# Mutating a nanobody against a pyruvate kinase C-terminal domain-containing protein

The starting design is a 121-residue nanobody that meets its target, a pyruvate kinase C-terminal domain-containing protein, with all three CDR loops and some framework. Every structure and outcome here is computed; nothing has been measured.

Target: MPNEVWKTVYFEKAGRENTDETLSLAKERAEKLGIRNVVIASITGATGVKASEVFKGFNLVVVTSVAGFEEPNVQNFLPGNRAIIGESGAKMATAAHAFGTLGRAVRKKFNTIQVDEIIANVLRLFGQGVKVACEVSCMAVDAGLLRTDEDAVAIGGTKYGSDTAIIIRPSNTHTFFDARIREIICKPRL

Starting design: QVQLVESGGGLVQAGGSLRLSCAASGFTGDIDYMRWYRQAPGKEREWVAAIDVEEGVKYYADSVKGRFTISRDNAKNTVYLQMNSLKPEDTAVYYCNVLQALNEFSAKNYWGQGTQVTVSA

Backbone model:
């Protein structure tokens, strides 16, 4: 087969102003490749609601922030958004973050950087959105909501909203080096 | 340096109204959400209402829908909670909260000191 040529879109500014374009580019590429699996990070669910509209008919997984990330027993996901996402047929996962769970605890207690934090920082060479996209893909697999033998679109961002989309063959967290980032659909130039 | 200052609490009879305000200052970045929570004696703190600062989308807990209205003065980083048709079960300390996203996956929460609302039968 001949080599495929496809575009990557580079945003001049990182951040939430890129959300609608990120979702549109991700859908375009997923449809072109026949990929039906989509995973997206969402703190309050607002981005998840937008994704549930864009990705009707897809296997959409919305990954929330872990409860108690900053303050114990606090979840930032808004109940109204949870209902909308659930009614769309999208799935939600809430769990410990793949790149900063026990490693964060060890660093905070003993002031020693951990392997998962190093991995996260290597991924941040491509931007925060690539790190988040990889992270939520592992979390979704660990939750049983994505398969490791099918490609997925993974969507992340620098802060609130989305500015990064990749094609990934996902893995479990404990087998992360089996994952394959196949394409970068869009990201901030940096 | 970050400060959230609530005001407008007080004693009111059932069926009455109060307007709470929260002035936010000292933030060194964009605020993503301004929110109201409340805590009655012996109960867990519960979410009441939220506003997305940029898009203006408003969210309400079912227990207050149709009675409470959240609004914001964009120029002053001040959020309001208009509370109408108050019931004794609305008696609580009301807390202002600011959510500031670090990325899609994590955020910081900032809390005010609270203002007491007491609704008498």
């Amino acid at each position: 087969m001949p080599n495929e040529v496809w575009k990557t879109v580079y945003f001049e500014k990182a951040g939430r102003e890129n959300t609608d374009e990120t979702l549109s580019l991700a859908k375009e590429r997923a449809e072109k490749l026949g990929i039906r699996n989509v995973v997206i990070a969402s703190i309050t669910g607002a981005t998840g609601v937008k994704a549930s509209e864009v990705f009707k008919g897809f296997n959409l997984v919305v990954v929330t922030s872990v409860a108690g990330f900053e303050e114990p027993n606090v979840q930032n996901f808004l109940p109204g958004n949870r209902a909308i996402i659930g009614e769309s047929g999208a799935k939600m996962a809430t769990a410990a973050h793949a790149f900063g769970t026990l490693g964060r605890a060890v660093r905070k207690k003993f002031n020693t950087i951990q392997v998962d934090e190093i991995i996260a920082n290597v991924l941040r060479l491509f931007g925060q959105g690539v790190k988040v996209a990889c992270e939520v893909s592992c979390m979704a697999v660990d939750a049983g909501l994505l398969r490791t033998d099918e490609d997925a679109v993974a969507i992340g961002g620098t802060k609130y909203g989305s500015d990064t989309a990749i094609i990934i063959r996902p893995s479990n967290t404990h087998t992360f080096f089996d994952a394959r980032i196949r394409e970068i659909i869009c990201k901030p130039r940096l | 340096q970050v400060q959230l200052v609530e005001s407008g609490g007080g004693l009111v009879q059932a069926g009455g109204s109060l307007r709470l305000s929260c002035a936010a200052s000292g933030f060194t970045g964009d605020i993503d959400y301004m929110r109201w929570y409340r805590q009655a004696p012996g109960k867990e703190r519960e979410w009441v209402a939220a506003i997305d600062v940029e898009e203006g989308v408003k969210y309400y807990a079912d227990s207050v829908k149709g009675r409470f209205t959240i609004s914001r003065d964009n120029a002053k980083n001040t959020v309001y909670l208009q509370m109408n048709s108050l019931k004794p079960e609305d008696t609580a300390v009301y807390y202002c909260n600011v959510l500031q996203a670090l990325n899609e996956f994590s955020a910081k929460n900032y809390w005010g000191q609270g203002t007491q609302v007491t609704v008498s039968a």

Numbering is sequential along each chain. The binder's D32, D52, E54 and E55 form salt bridges with target R16, and its Y33 hydrogen-bonds to target T44. Binder W47 and Y59 rest on target L78. From CDR3, F105 reaches into a pocket lined by target A41, V63, H97 and V136.

## Y33V, N103K, F105H

Suppose Y33V, N103K and F105H were present. Would the nanobody bind more poorly?

Result: No, predicted binding is about the same, and the start remains the working design. V33 loses the hydrogen bond to target T44, but H105 bonds to the backbone of target V63, T64 and S65, which may compensate.

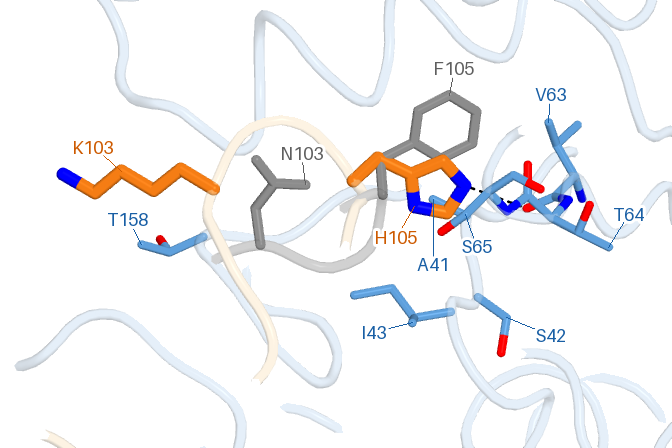
F105H and N103K (old side chains gray, new orange) with target V63, T64 and S65 (blue). Dashes in these pictures mark polar contacts in a single prediction; the description keeps to bonds found in a majority of the models.

## R35V, E55W, N103D

Could R35V, E55W and N103D weaken the interaction?

Result: Yes, it is predicted to weaken, and no reliable pose emerges. Tryptophan cannot reproduce E55's salt bridges to target R16 and K50, one possible cause.

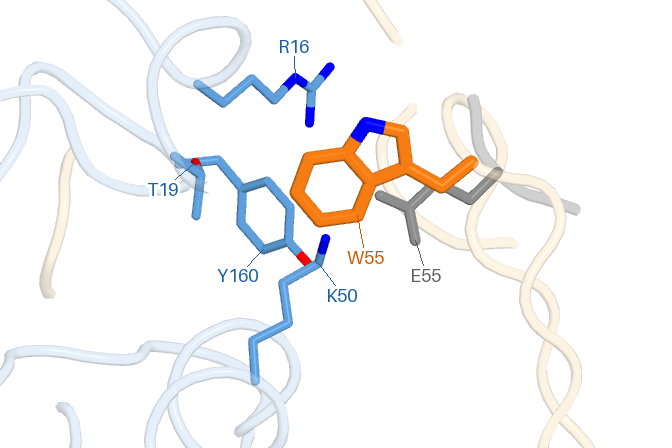
E55W with target R16 and K50.

## L102F, F105L, K108R

Do L102F, F105L and K108R reduce binding?

Result: No, they greatly increase predicted binding, and this becomes the working design. L105 keeps target A41, V63 and V136 while trading T64, S65 and H97 for V132 and E135, so branched leucine may suit the pocket's helical wall. R108 adds a salt bridge to target E70, and F102 a backbone hydrogen bond to target K159. No single mutation can be credited.

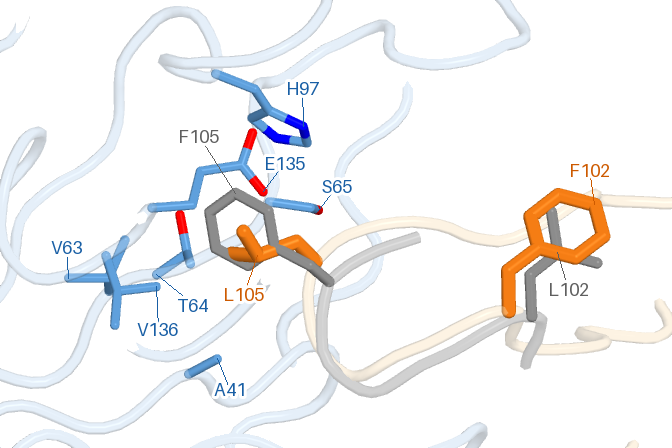
F105L and L102F with target A41, V63 and V136.

## D32N, L105G, S106K

D32N, L105G and S106K: keep or toss?

Result: Toss; predicted binding is far worse, with no dependable pose. Glycine has no side chain to fill the pocket, and lysine may fit poorly where S106 meets target F69.

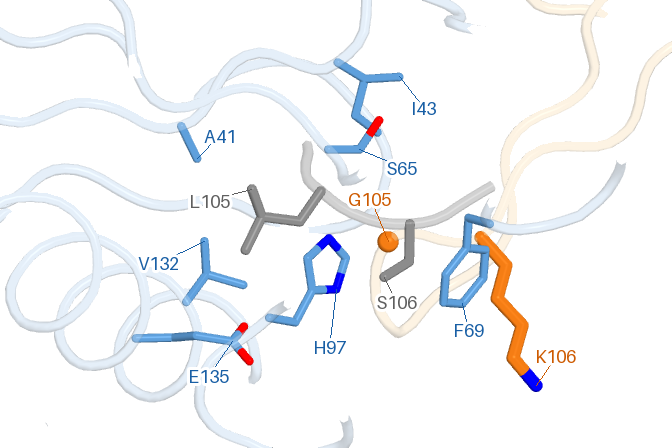
L105G and S106K with target F69 and V132.

## Y33D, L99F, R108N

Suppose the working design carried Y33D, L99F and R108N. Would it be a poorer binder?

Result: Yes, far poorer in the model. D33 loses tyrosine's hydrogen bonds to target T44 and Y160, and neutral N108 loses the salt bridge to target E70. F99's added packing on target I43 and T44 apparently cannot compensate.

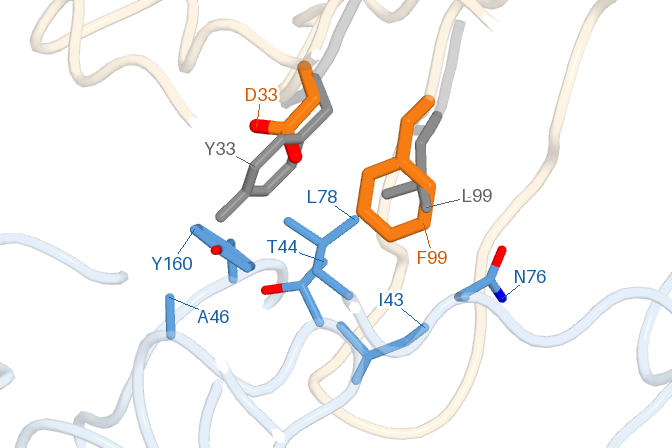
Y33D and L99F with target I43, T44 and Y160.

## Y59W, N103D, S106G

Could Y59W, N103D and S106G weaken the interaction?

Result: Yes, it is expected to weaken greatly. Although W59 gains a hydrogen bond to target N81, D103 loses its packing against target Q128 and V132, and G106 only grazes target F69. A charge may be unwelcome beside that valine.

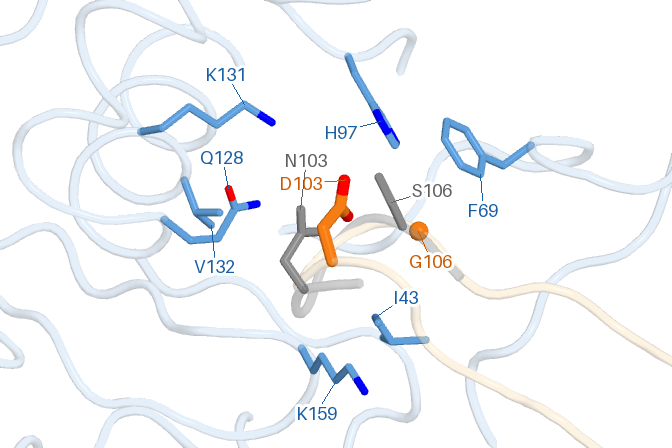
N103D and S106G with target F69, Q128 and V132.

## A101Y, L105H, N109S

Do A101Y, L105H and N109S reduce binding?

Result: Yes, predicted binding falls sharply, and the binder's placement is uncertain. Tyrosine may crowd target Y160, while serine may be too short to keep N109's hydrogen bond to target N76.

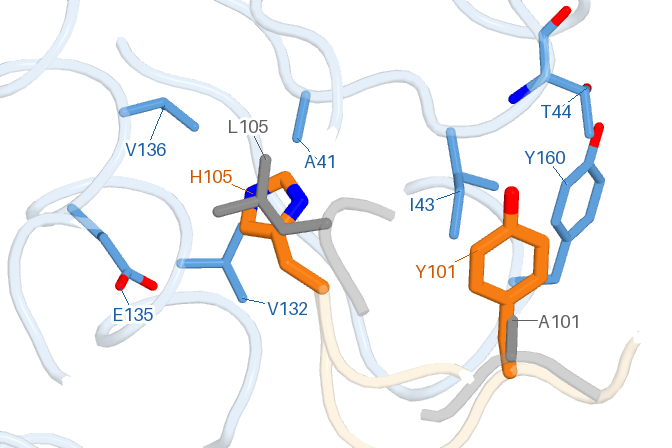
L105H and A101Y laid onto the earlier pose, with target V132 and Y160.

## Y59F, A101P, A107G

Y59F, A101P and A107G: keep or toss?

Result: Toss; modelled binding is much worse. F59 and P101 gain contacts, but binder R45 loses its salt bridge to target E71, and L105 its packing on target A41. Proline may distort CDR3, though the contacts offer no clear explanation.

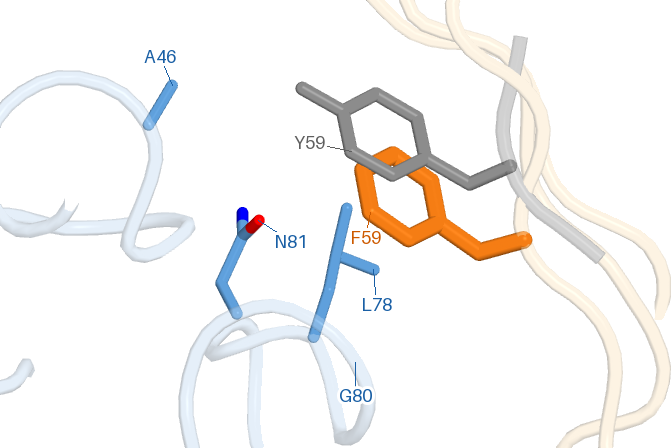
Y59F with target L78 and N81.

## D30Y, D32Q, F102I

Suppose D30Y, D32Q and F102I were present. Would binding suffer?

Result: Yes, it is predicted to suffer badly. The mutated positions keep their contacts, which leaves the drop largely unexplained. Elsewhere, binder E55 loses its salt bridge to target K50, and L105 slips off target V132.

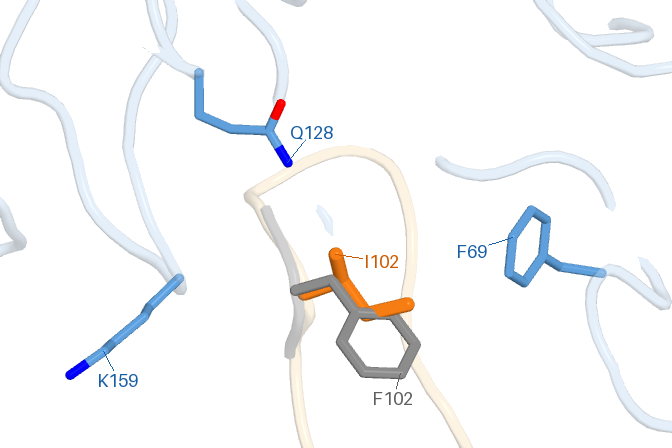
F102I with target F69, Q128 and K159.

## L105T, S106M

Could L105T and S106M weaken the interaction?

Result: Yes, the computed interaction is far weaker, without a credible pose. Shorter, more polar threonine probably underfills the pocket, and methionine may crowd target F69.

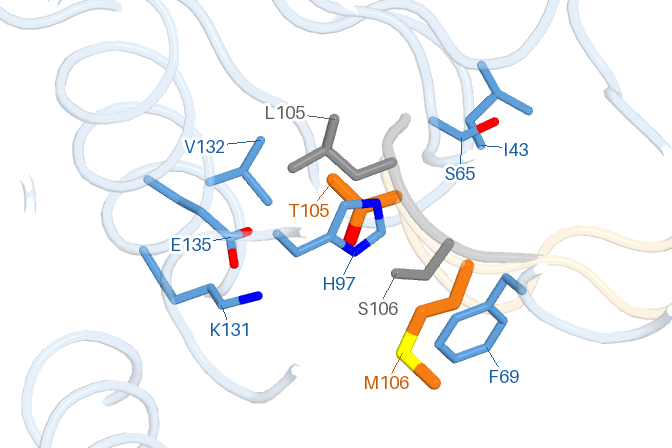
L105T and S106M with target F69, H97 and V132.

## Y33R, L99T, S106G

Do Y33R, L99T and S106G reduce binding?

Result: Yes, predicted binding drops steeply, leaving no trustworthy pose. The mutations remove the ring lying against target T44 and Y160 and shrink the residues meeting target N76 and F69, plausibly loosening several spots together.

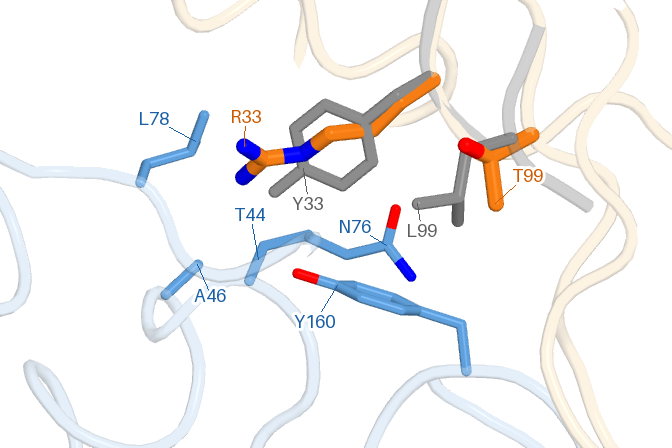
Y33R and L99T laid onto the earlier pose, with target T44, N76 and Y160.

## Y59E, N103V

Y59E and N103V: keep or toss?

Result: Toss; expected binding is far worse, and the pose is unresolved. Glutamate puts a charge where tyrosine covers the target's nonpolar L78. Branched valine may also fit poorly beside target Q128 and V132.

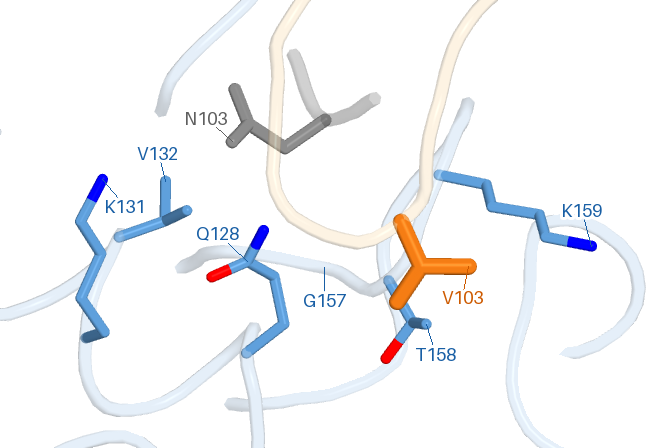
N103V laid onto the earlier pose, with target Q128 and V132.

## K58T, A101I

Suppose K58T and A101I were present. Would this be a poorer binder?

Result: No, it is predicted to be a better one and becomes the working design. I101 keeps alanine's contact with target Y160 and also reaches the target's nonpolar I43. Position 58 makes no lasting contact either way, so added hydrophobic packing is a plausible reason, though neither mutation is tested alone.

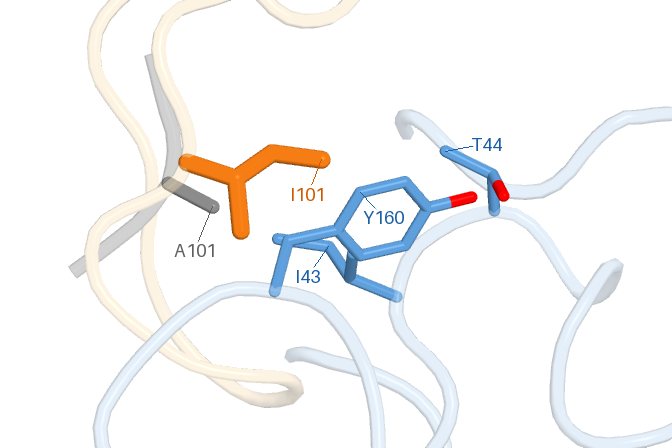
A101I with target I43, T44 and Y160.

## D52N, E54G, E55K

Could D52N, E54G and E55K weaken the interaction?

Result: Yes, it weakens greatly in the model. All three positions disengage, giving up CDR2's salt bridges to target R16 and K50. This basic patch probably needs acidic partners and may repel lysine.

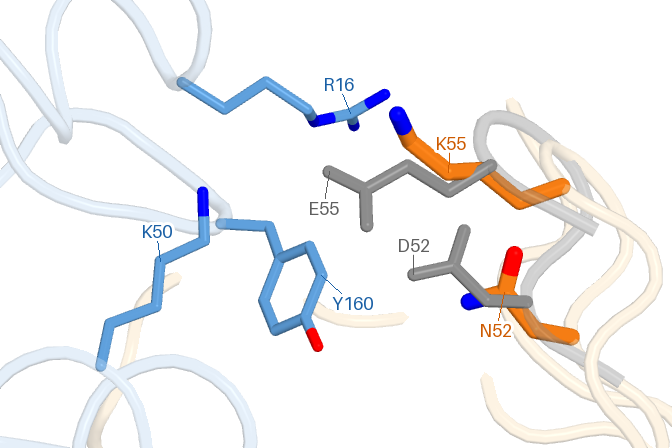
E55K and D52N with target R16 and K50.

## E55P, F102H, L105V

Do E55P, F102H and L105V reduce binding?

Result: Yes, predicted binding is much lower. P55 forfeits the salt bridges to target R16 and K50. Shorter V105 rests on target H97 instead of A41, V132, E135 and V136, suggesting that reach matters in this pocket.

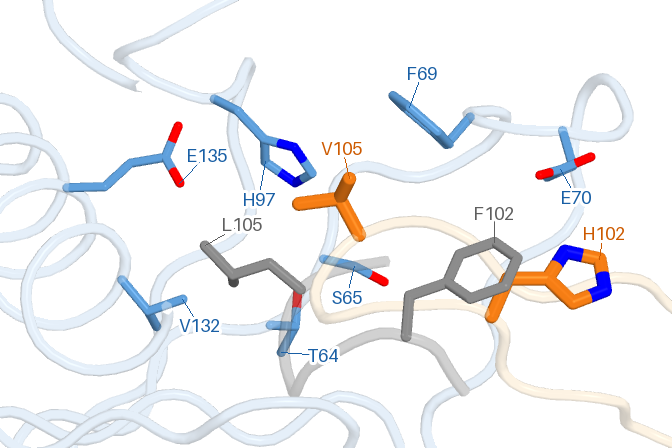
L105V and F102H with target E70, H97 and V132.

## D52Y, L105Q, N109Q

D52Y, L105Q and N109Q: keep or toss?

Result: Toss; computed binding is far worse, with no convincing pose. Tyrosine cannot keep D52's salt bridge to target R16, and glutamine may be costly to bury among the pocket's valines.

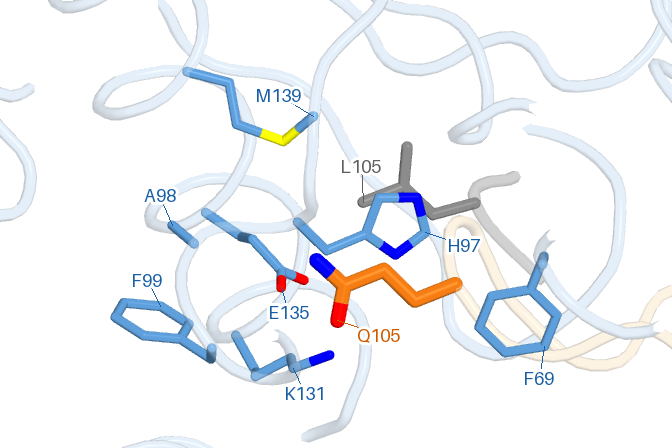
L105Q laid onto the earlier pose, with target H97 and E135.

## E54G, L99K, L105G

Suppose E54G, L99K and L105G were present. Would the nanobody bind more poorly?

Result: Yes, far more poorly by prediction, and it cannot be placed reliably. The glycines remove side chains that meet target R16 and the pocket, and may also make both loops floppier.

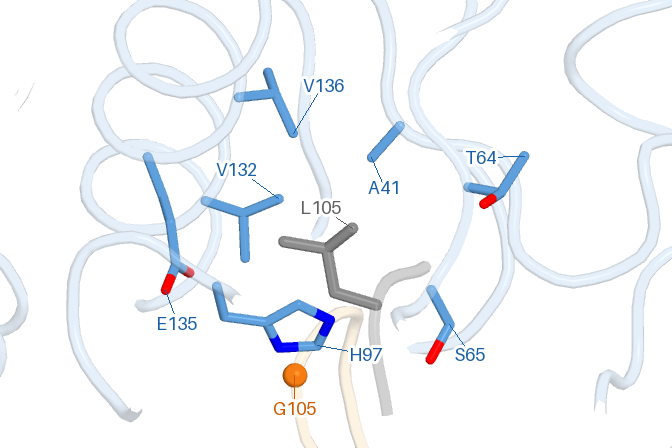
L105G laid onto the earlier pose, with target A41, V132 and V136.

## R35H, Q100V, A107G

Could R35H, Q100V and A107G weaken the interaction?

Result: Unlikely; it is predicted to strengthen, and these mutations join the working design. H35 gives up arginine's hydrogen bond to target N76, while binder N109 gains one there and loses its backbone bond to target E70. V100 makes no stable contact and G107 only brushes the target, so contacts do not explain the gain.

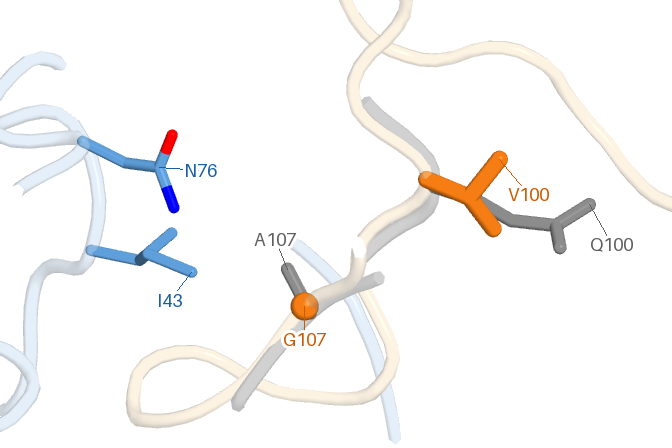
A107G and Q100V with target I43 and N76.

## What does this target want from a binder?

The best design carries R35H, K58T, Q100V, A101I, L102F, F105L, A107G and K108R. It is predicted to bind far better than the start, with a confidently modelled interface.

Final design: QVQLVESGGGLVQAGGSLRLSCAASGFTGDIDYMHWYRQAPGKEREWVAAIDVEEGVTYYADSVKGRFTISRDNAKNTVYLQMNSLKPEDTAVYYCNVLVIFNELSGRNYWGQGTQVTVSA

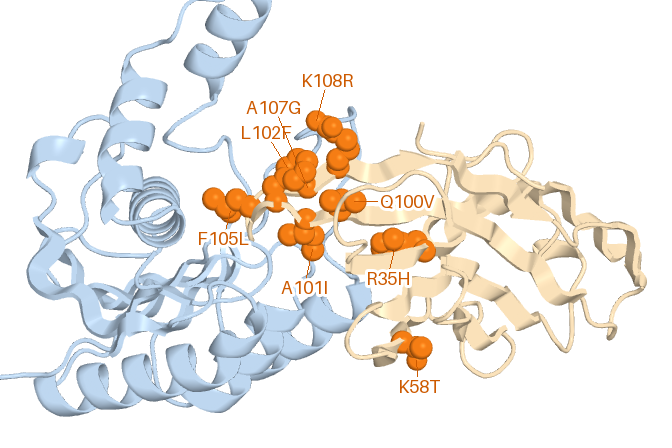
The final complex, with the target pale blue, the binder pale orange and side chains that differ from the start as orange spheres.

In CDR3, the predictions favor leucine at 105 against target A41, V132 and V136, isoleucine at 101 against target I43 and Y160, and arginine at 108 opposite target E70. They also favor keeping N103 beside target V132, a small serine at 106 against target F69, and L99 and N109 at target N76. Binder E104, never mutated, hydrogen-bonds to target I43, T47 and G161.

Elsewhere, they favor acids at binder positions 52, 54 and 55 around target R16, tyrosine at 33 for target T44 and Y160, and aromatic rings at 47 and 59 over target L78.

The predictions argue against stripping CDR2's acids, putting a charge at 33 or 59, or shortening 105. Polar residues at 105 are risky, although histidine is tolerated in one design where it bonds to the target's backbone. Because every design combines mutations, each of these preferences remains an inference.